# Reading a minibinder's interface with a PPC domain protein

The starting design is a 74-residue minibinder that lays its second strand along an exposed strand of a PPC domain-containing protein from Candidatus Thorarchaeota. All structures and outcomes here come from computation, and no affinity has been measured.

Target sequence: MDPGEDVLESIEAVAKEYGIKSGQISLIGAVSKAKLGYYHRESAEYKHFMVNEDVEVVSCMGDISSHEGNIVVHAHMIVADESGKCYGGHLMIGCEVSVTIELVVIETEINLTRKYDDLTGLNLLNIH

Starting binder sequence: MRVASIRLNLLGESYRIYAIDFGPDYVADPEAMLRLAAESLGSRIAASASDEEAARIRRDVREALRSQPLEVRR

The predicted pose of the binder on its target:
């Protein structure tokens, strides 16, 4: 399939094409697989798991910001299977759109940037 | 991918809203998504505003939706 199949990559592509450097995002839809993460603070790394089946995107919310001049998309997503069991986590590359994704971006003039935080090992939001 | 967008200026603050439908089956309606998103943003801002400001917000959202061509692109 063509570019735009991956949820996170598609959001990043939209942000790049329209020059969106600061904003809030939300979406719903359906994916044929999901890759979701969680941050393990002791090892300073993301761990992840896969949901390899058609699932509903029940919720996905996040933001677009910049870090060192680069656009950063940070979002968390919840998916649900046919029995209603939910899985949630940090949105990673690896979520394949199955039917559609309905994405809304509200761009702001507030300059949202990220700055490395020594305590957590994460790039956290910083308003200028 | 289909994209619609609108610019709103509400109480001196500028917003641009994008409604995007992407995936192999283009079944969503970006124009309807956009209208809903614009009205929702206006309502949330109006909820914490004075009565005069809330009326102005609602008018400005309505005018923006009426006057701006809703650009839909692939």
């Amino acid at each position: 399939m063509d570019p735009g199949e991956d949820v996170l990559e598609s959001i990043e592509a939209v942000a790049k094409e329209y020059g969106i450097k600061s904003g809030q995002i939300s979406l719903i839809g359906a994916v044929s697989k999901a890759k979701l993460g969680y941050y393990h603070r002791e090892s300073a790394e993301y761990k992840h798991f896969m949901v390899n089946e058609d699932v509903e995107v029940v919720s996905c919310m996040g933001d677009i910001s910049s870090h060192e001049g680069n656009i950063v998309v940070h979002a968390h997503m919840i998916v649900a299977d046919e029995s209603g069991k939910c899985y949630g986590g940090h949105l990673m590359i690896g979520c394949e759109v199955s039917v559609t994704i309905e994405l809304v971006v509200i761009e702001t003039e507030i300059n949202l940037t990220r700055k490395y935080d020594d305590l957590t090992g994460l790039n956290l939001l910083n308003i200028h | 991918m289909r994209v619609a967008s609108i610019r709103l200026n509400l109480l001196g603050e500028s917003y641009r809203i994008y409604a995007i439908d992407f995936g192999p089956d283009y079944v969503a309606d970006p124009e309807a998504m956009l209208r809903l998103a614009a009205e929702s943003l206006g309502s949330r801002i109006a909820a914490s505003a004075s009565d005069e400001e809330a009326a102005r917000i609602r008018r400005d959202v309505r005018e923006a939706l009426r006057s701006q061509p809703l650009e839909v692109r692939r």

Binder residues 16, 18, 20, 22 and 25 form backbone hydrogen bonds with target E107, V105, L103, I101 and V99, respectively. Binder Y18, I20 and F22 also reach toward a target helix, while the binder's first helix covers target E102 and V104. Below, residues belong to the binder unless marked as the target's. Each design is made from, and compared with, the running best, initially the starting design.

## The pairing strand

What happens with R7Y/Y18I, which changes both the first and second strands?

Result: The modelled interaction gets weaker. Y18 lay against target Y18, I20, V105 and E107 and hydrogen-bonded to E107. Isoleucine keeps only target I20 and the backbone bond to target V105, suggesting it is too short for this pocket. Position 7 makes no lasting contact either way.

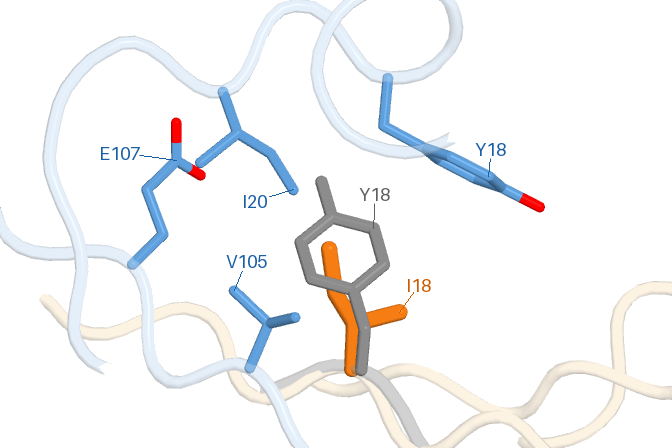
Y18I beside target Y18, I20, V105 and E107, with the old side chain in gray, the new one in orange and target residues in blue. Only one of the repeated predictions is pictured each time, with dashes for its possible hydrogen bonds; the text counts only contacts that most of the models share.

How does S14T/I17N affect the pairing strand?

Result: The pair is predicted to be deleterious, and the binder cannot be placed reliably. S14 had rested against target E109, and I17 against target I106. Losing a nonpolar partner for target I106 is a plausible cause, but the new contacts are unknown.

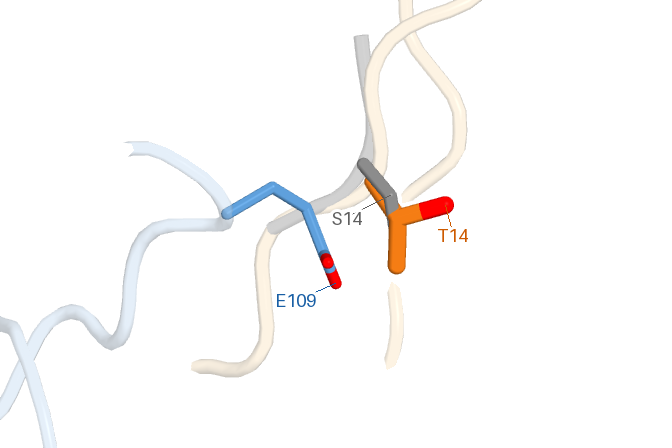
S14T near target E109.

## The loop, the helix and the chain ends

What does G23M/D25S do in the loop after the strand?

Result: The modelled interaction weakens. Glycine only grazed the target, whereas M23 reaches target M1, P3, V99 and T100. However, S25 loses the backbone bond to target V99, and F22 and V27 lose contacts with target T100. The added bulk may pull the loop out of position.

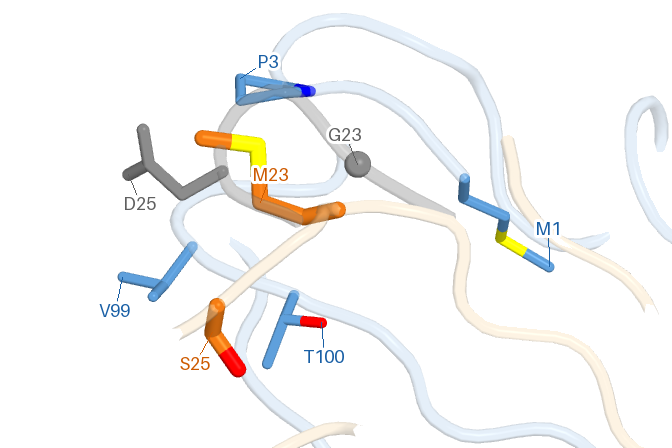
G23M/D25S with target M1, P3, V99 and T100, the old binder laid onto the new pose.

What follows from L41M/R73E, in the helix and the tail?

Result: This design is predicted to be deleterious. M41 meets target I106 more fully than leucine did, position 73 still has no stable contact, and S14 leaves target E109. These small shifts do not clearly explain the outcome.

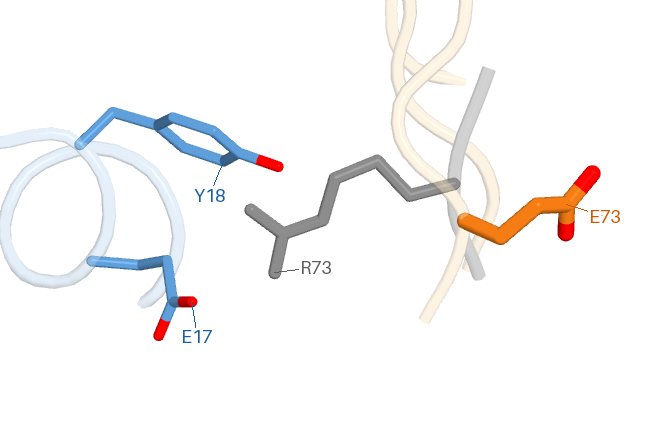
R73E with target E17 and Y18.

## Side chains along the strands

How does the binder fare with larger residues from V3L/R16W?

Result: The modelled interaction becomes weaker. L3 touches target Y18 as valine did. W16 keeps its backbone bond to target E107 and leans against that residue, but Y18 no longer does, and F22 loses its bond to target T100. A neutral ring may suit this acidic neighbor less well than arginine.

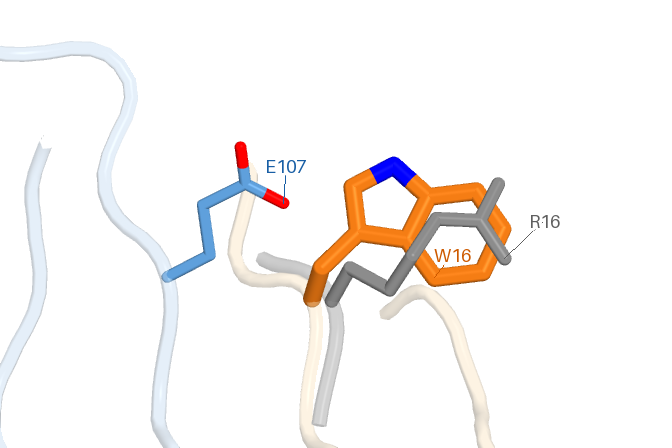
R16W beside target E107.

What is the effect of M1G/F22Y, which trims the N-terminus and adds a hydroxyl to the ring?

Result: The pair is predicted to be neutral, and the running best stays. Position 1 gives up target V14. Y22 trades target S10 and V97 for target M1 but keeps target I101 and L103, which may be its more important partners. G23 takes over the bond to target T100.

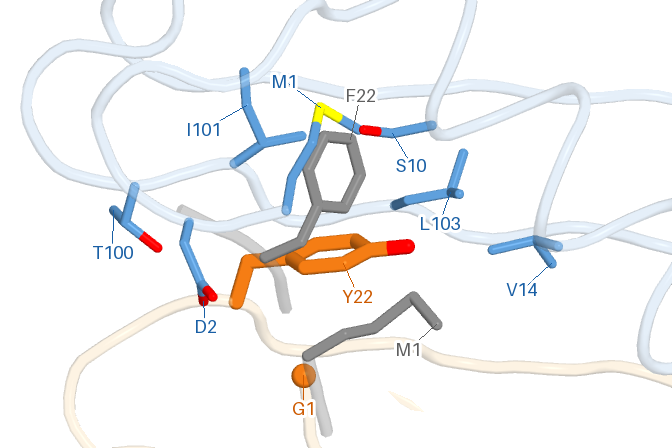
M1G/F22Y with target M1, S10, V14, I101 and L103.

## Around the loop and the helix

What comes of D25Y/L41F, with aromatic rings in the loop and helix?

Result: The modelled interaction gets stronger, and this design becomes the running best. Y25 keeps the backbone bond to target V99, adds side-chain contact there and bonds to target T100. F41 settles against target I106, which leucine hardly reached, and F22 and G23 gain target E5. Both rings probably cover nonpolar surface, though their contributions cannot be separated.

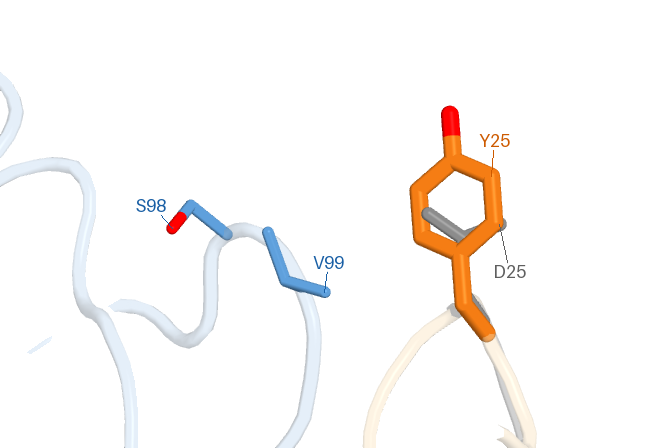
D25Y beside target S98 and V99.

What changes with M1H/F22I?

Result: The modelled interaction stays about level, so neither mutation is kept. H1 retains target V14 and adds a hydrogen bond to target E17. I22 loses target V7 and V97 but holds target I101, L103 and its backbone bonds. Gains and losses may offset each other.

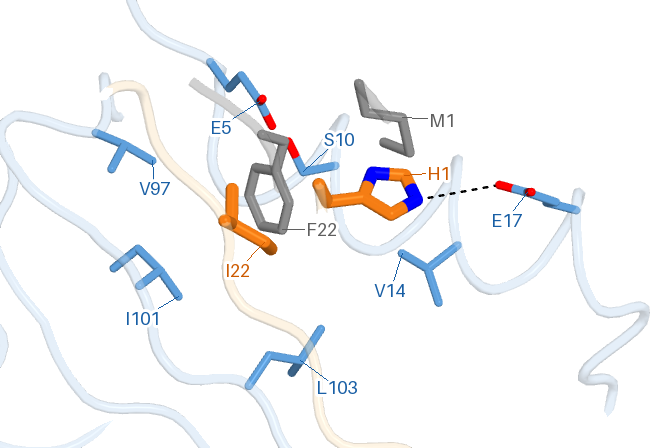
M1H/F22I with target V14, E17, V97, I101 and L103.

## The strand and its pockets

Where does Y15I/F22Y, at opposite ends of the strand, lead?

Result: The combination is predicted to be deleterious. Y22 keeps all of phenylalanine's contacts and adds a bond to the backbone of target V7. Position 15 only brushes target I106 and E107, before and after. The contacts offer no explanation, though F22Y's earlier appearance in a neutral pair casts some suspicion on Y15I.

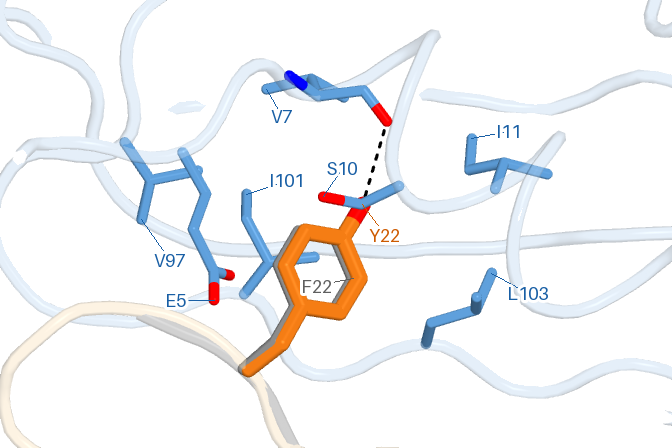
F22Y among target V7, S10, V97, I101 and L103.

What about S14R/Y18F, which adds a charge and removes a hydroxyl?

Result: These mutations are predicted to be beneficial, and both join the running best. Serine merely touched target E109, while R14 forms a salt bridge and a backbone hydrogen bond with it. F18 loses target E107 but keeps target Y18, I20 and V105, and R16 now contacts target E107 and the backbone of target Y18. Charge pairing and the retained ring plausibly outweigh the loss of Y25's backbone bond to target V99.

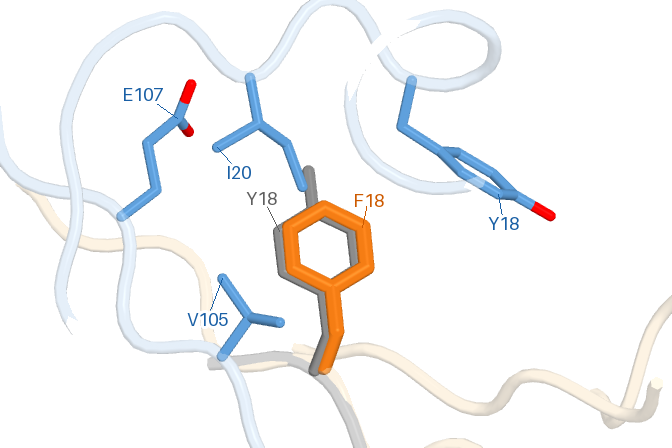
Y18F with target Y18, I20, V105 and E107.

How does the middle of the strand respond to I17V/F18R?

Result: The modelled interaction gets much weaker. The shorter V17 loses target I106. R18 gains a salt bridge to target E107 but abandons target I20 and V105, and R14 and R16 each lose a hydrogen bond. The new charge pair apparently cannot replace the nonpolar contacts.

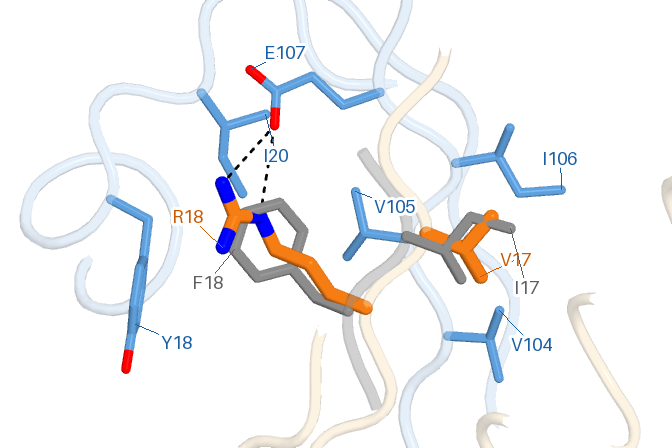
I17V/F18R with target Y18, I20, V105, I106 and E107.

What does I20W/D21H bring, farther along the strand?

Result: It is predicted to be strongly deleterious. W20 adds target Y18 and V105 to isoleucine's partners, target V14 and L103, and H21 keeps the hydrogen bond to target T100. Meanwhile F22 loses target V7, and R14 its backbone bond to target E109. Tryptophan may crowd the pocket, although D21H could share the blame.

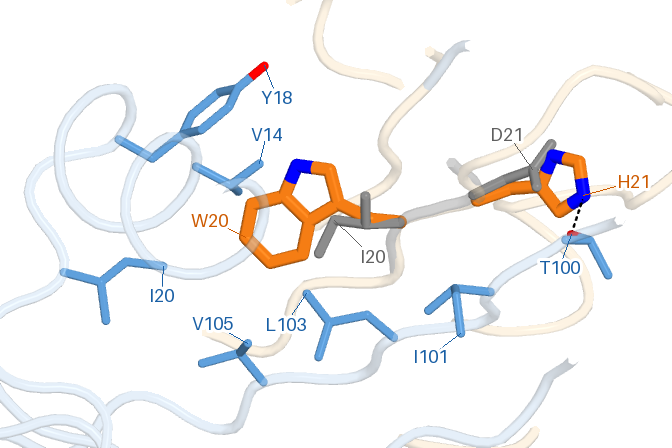
I20W/D21H with target V14, Y18, T100, L103 and V105.

## The turn beyond the strand

What happens when Y25L/Y26P replaces the loop's two tyrosines?

Result: The modelled interaction strengthens, giving a new running best. L25 stays against target V99 and restores the backbone bond to it. P24 gains target V97 and V99, while V27 leaves target T100. Y26 had no lasting contact and P26 only skims target T100, so proline may help by shaping the loop.

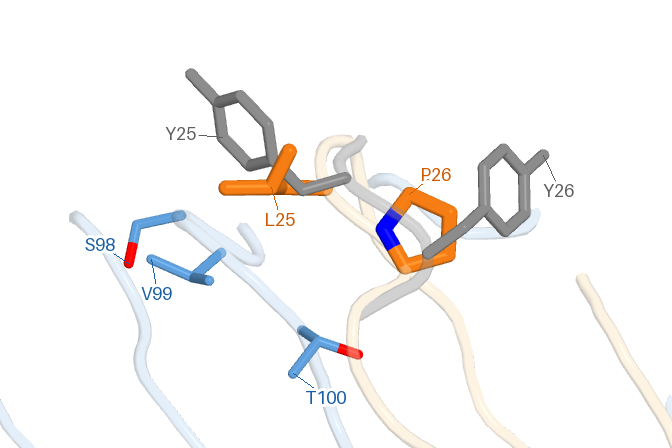
Y25L/Y26P beside target S98, V99 and T100.

How does G23L/R44A play out across the loop and helix?

Result: The modelled interaction weakens sharply. L23 presses against target T100, but P24 loses target V97 and S98, and F22 loses target V7. A44 drops arginine's faint contact with target I106. As with methionine at position 23, a side chain may disturb a turn that suits glycine.

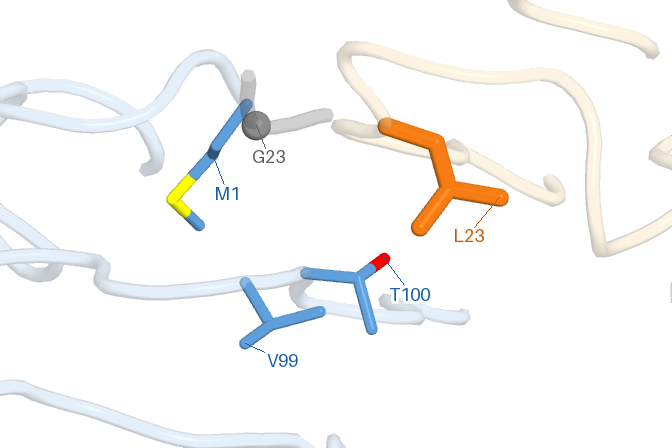
G23L with target M1, V99 and T100, the old binder laid onto the new pose.

## The center of the strand and its flanks

What is the effect of the polar substitutions I17E/F18Q?

Result: They are predicted to be highly deleterious. E17 still touches target I106, but sets a charge against a nonpolar side chain. Q18 keeps its backbone bond and adds a hydrogen bond to target E107, yet loses the ring's contacts with target Y18, I20 and V105. Poorer hydrophobic burial is the likely cost.

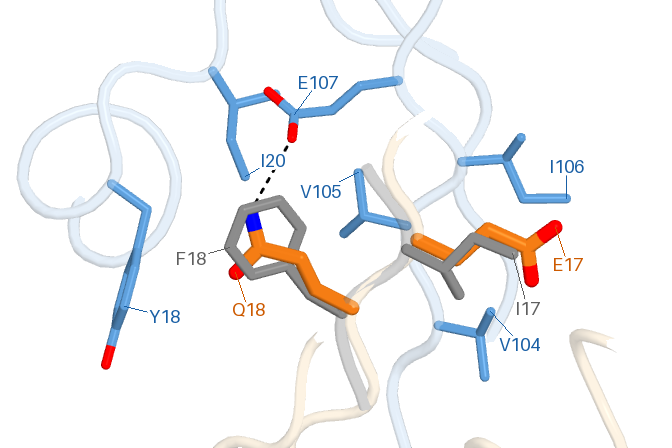
I17E/F18Q with target Y18, I20, V105, I106 and E107.

And what of R16I/D21Y, which removes two charges?

Result: The modelled interaction gets weaker. In the running best, R16 forms a salt bridge with target E107 and bonds to the backbone of target Y18; isoleucine can do neither. Y21 swaps the hydrogen bond to target T100 for contact with target E102, which A28 loses. The missing polar bonds probably matter more than gains elsewhere.

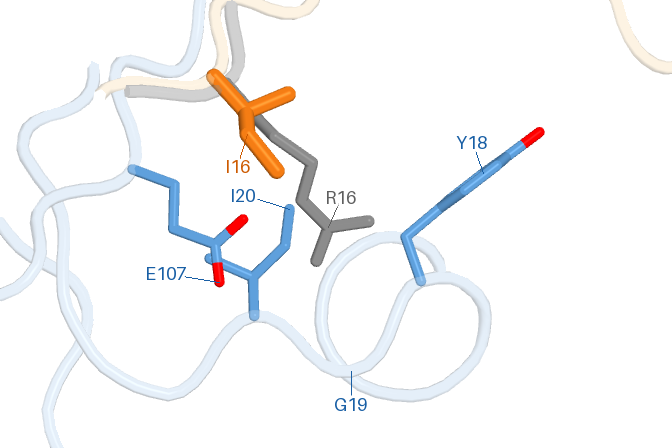
R16I with target Y18, G19, I20 and E107.

## What this target wants

The best design overall carries S14R/Y18F/D25L/Y26P/L41F. Its modelled interaction is much stronger than the starting design's, and its interface is predicted with confidence.

Final binder sequence: MRVASIRLNLLGERYRIFAIDFGPLPVADPEAMLRLAAESFGSRIAASASDEEAARIRRDVREALRSQPLEVRR

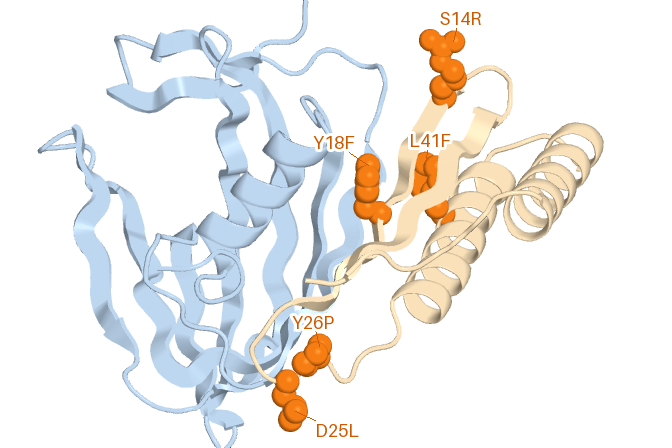
The final complex, with the target in pale blue, the binder in pale orange and side chains that differ from the start as orange spheres.

Because mutations came in pairs, single-position preferences are inferences. The predictions favor a strand paired with the target's edge from V99 to E107, with a nonpolar middle. That means an aromatic ring at 18 against target Y18, I20 and V105, isoleucine at 20 against target V14 and L103, and a hydrophobic residue at 22 over target I101 and L103. I17 and F41 together cover target I106.

At one end, the predictions favor arginines at 14 and 16, facing target E109 and E107. At the other, they favor D21 bonding to target T100, glycine at 23, and leucine at 25 against target V99, followed by proline.

They disfavor shorter or polar residues at 17, nonaromatic residues at 18, and added bulk at 20, 21 or 23. An extra contact is a poor guide on its own, since several designs gain one while neighboring residues lose theirs.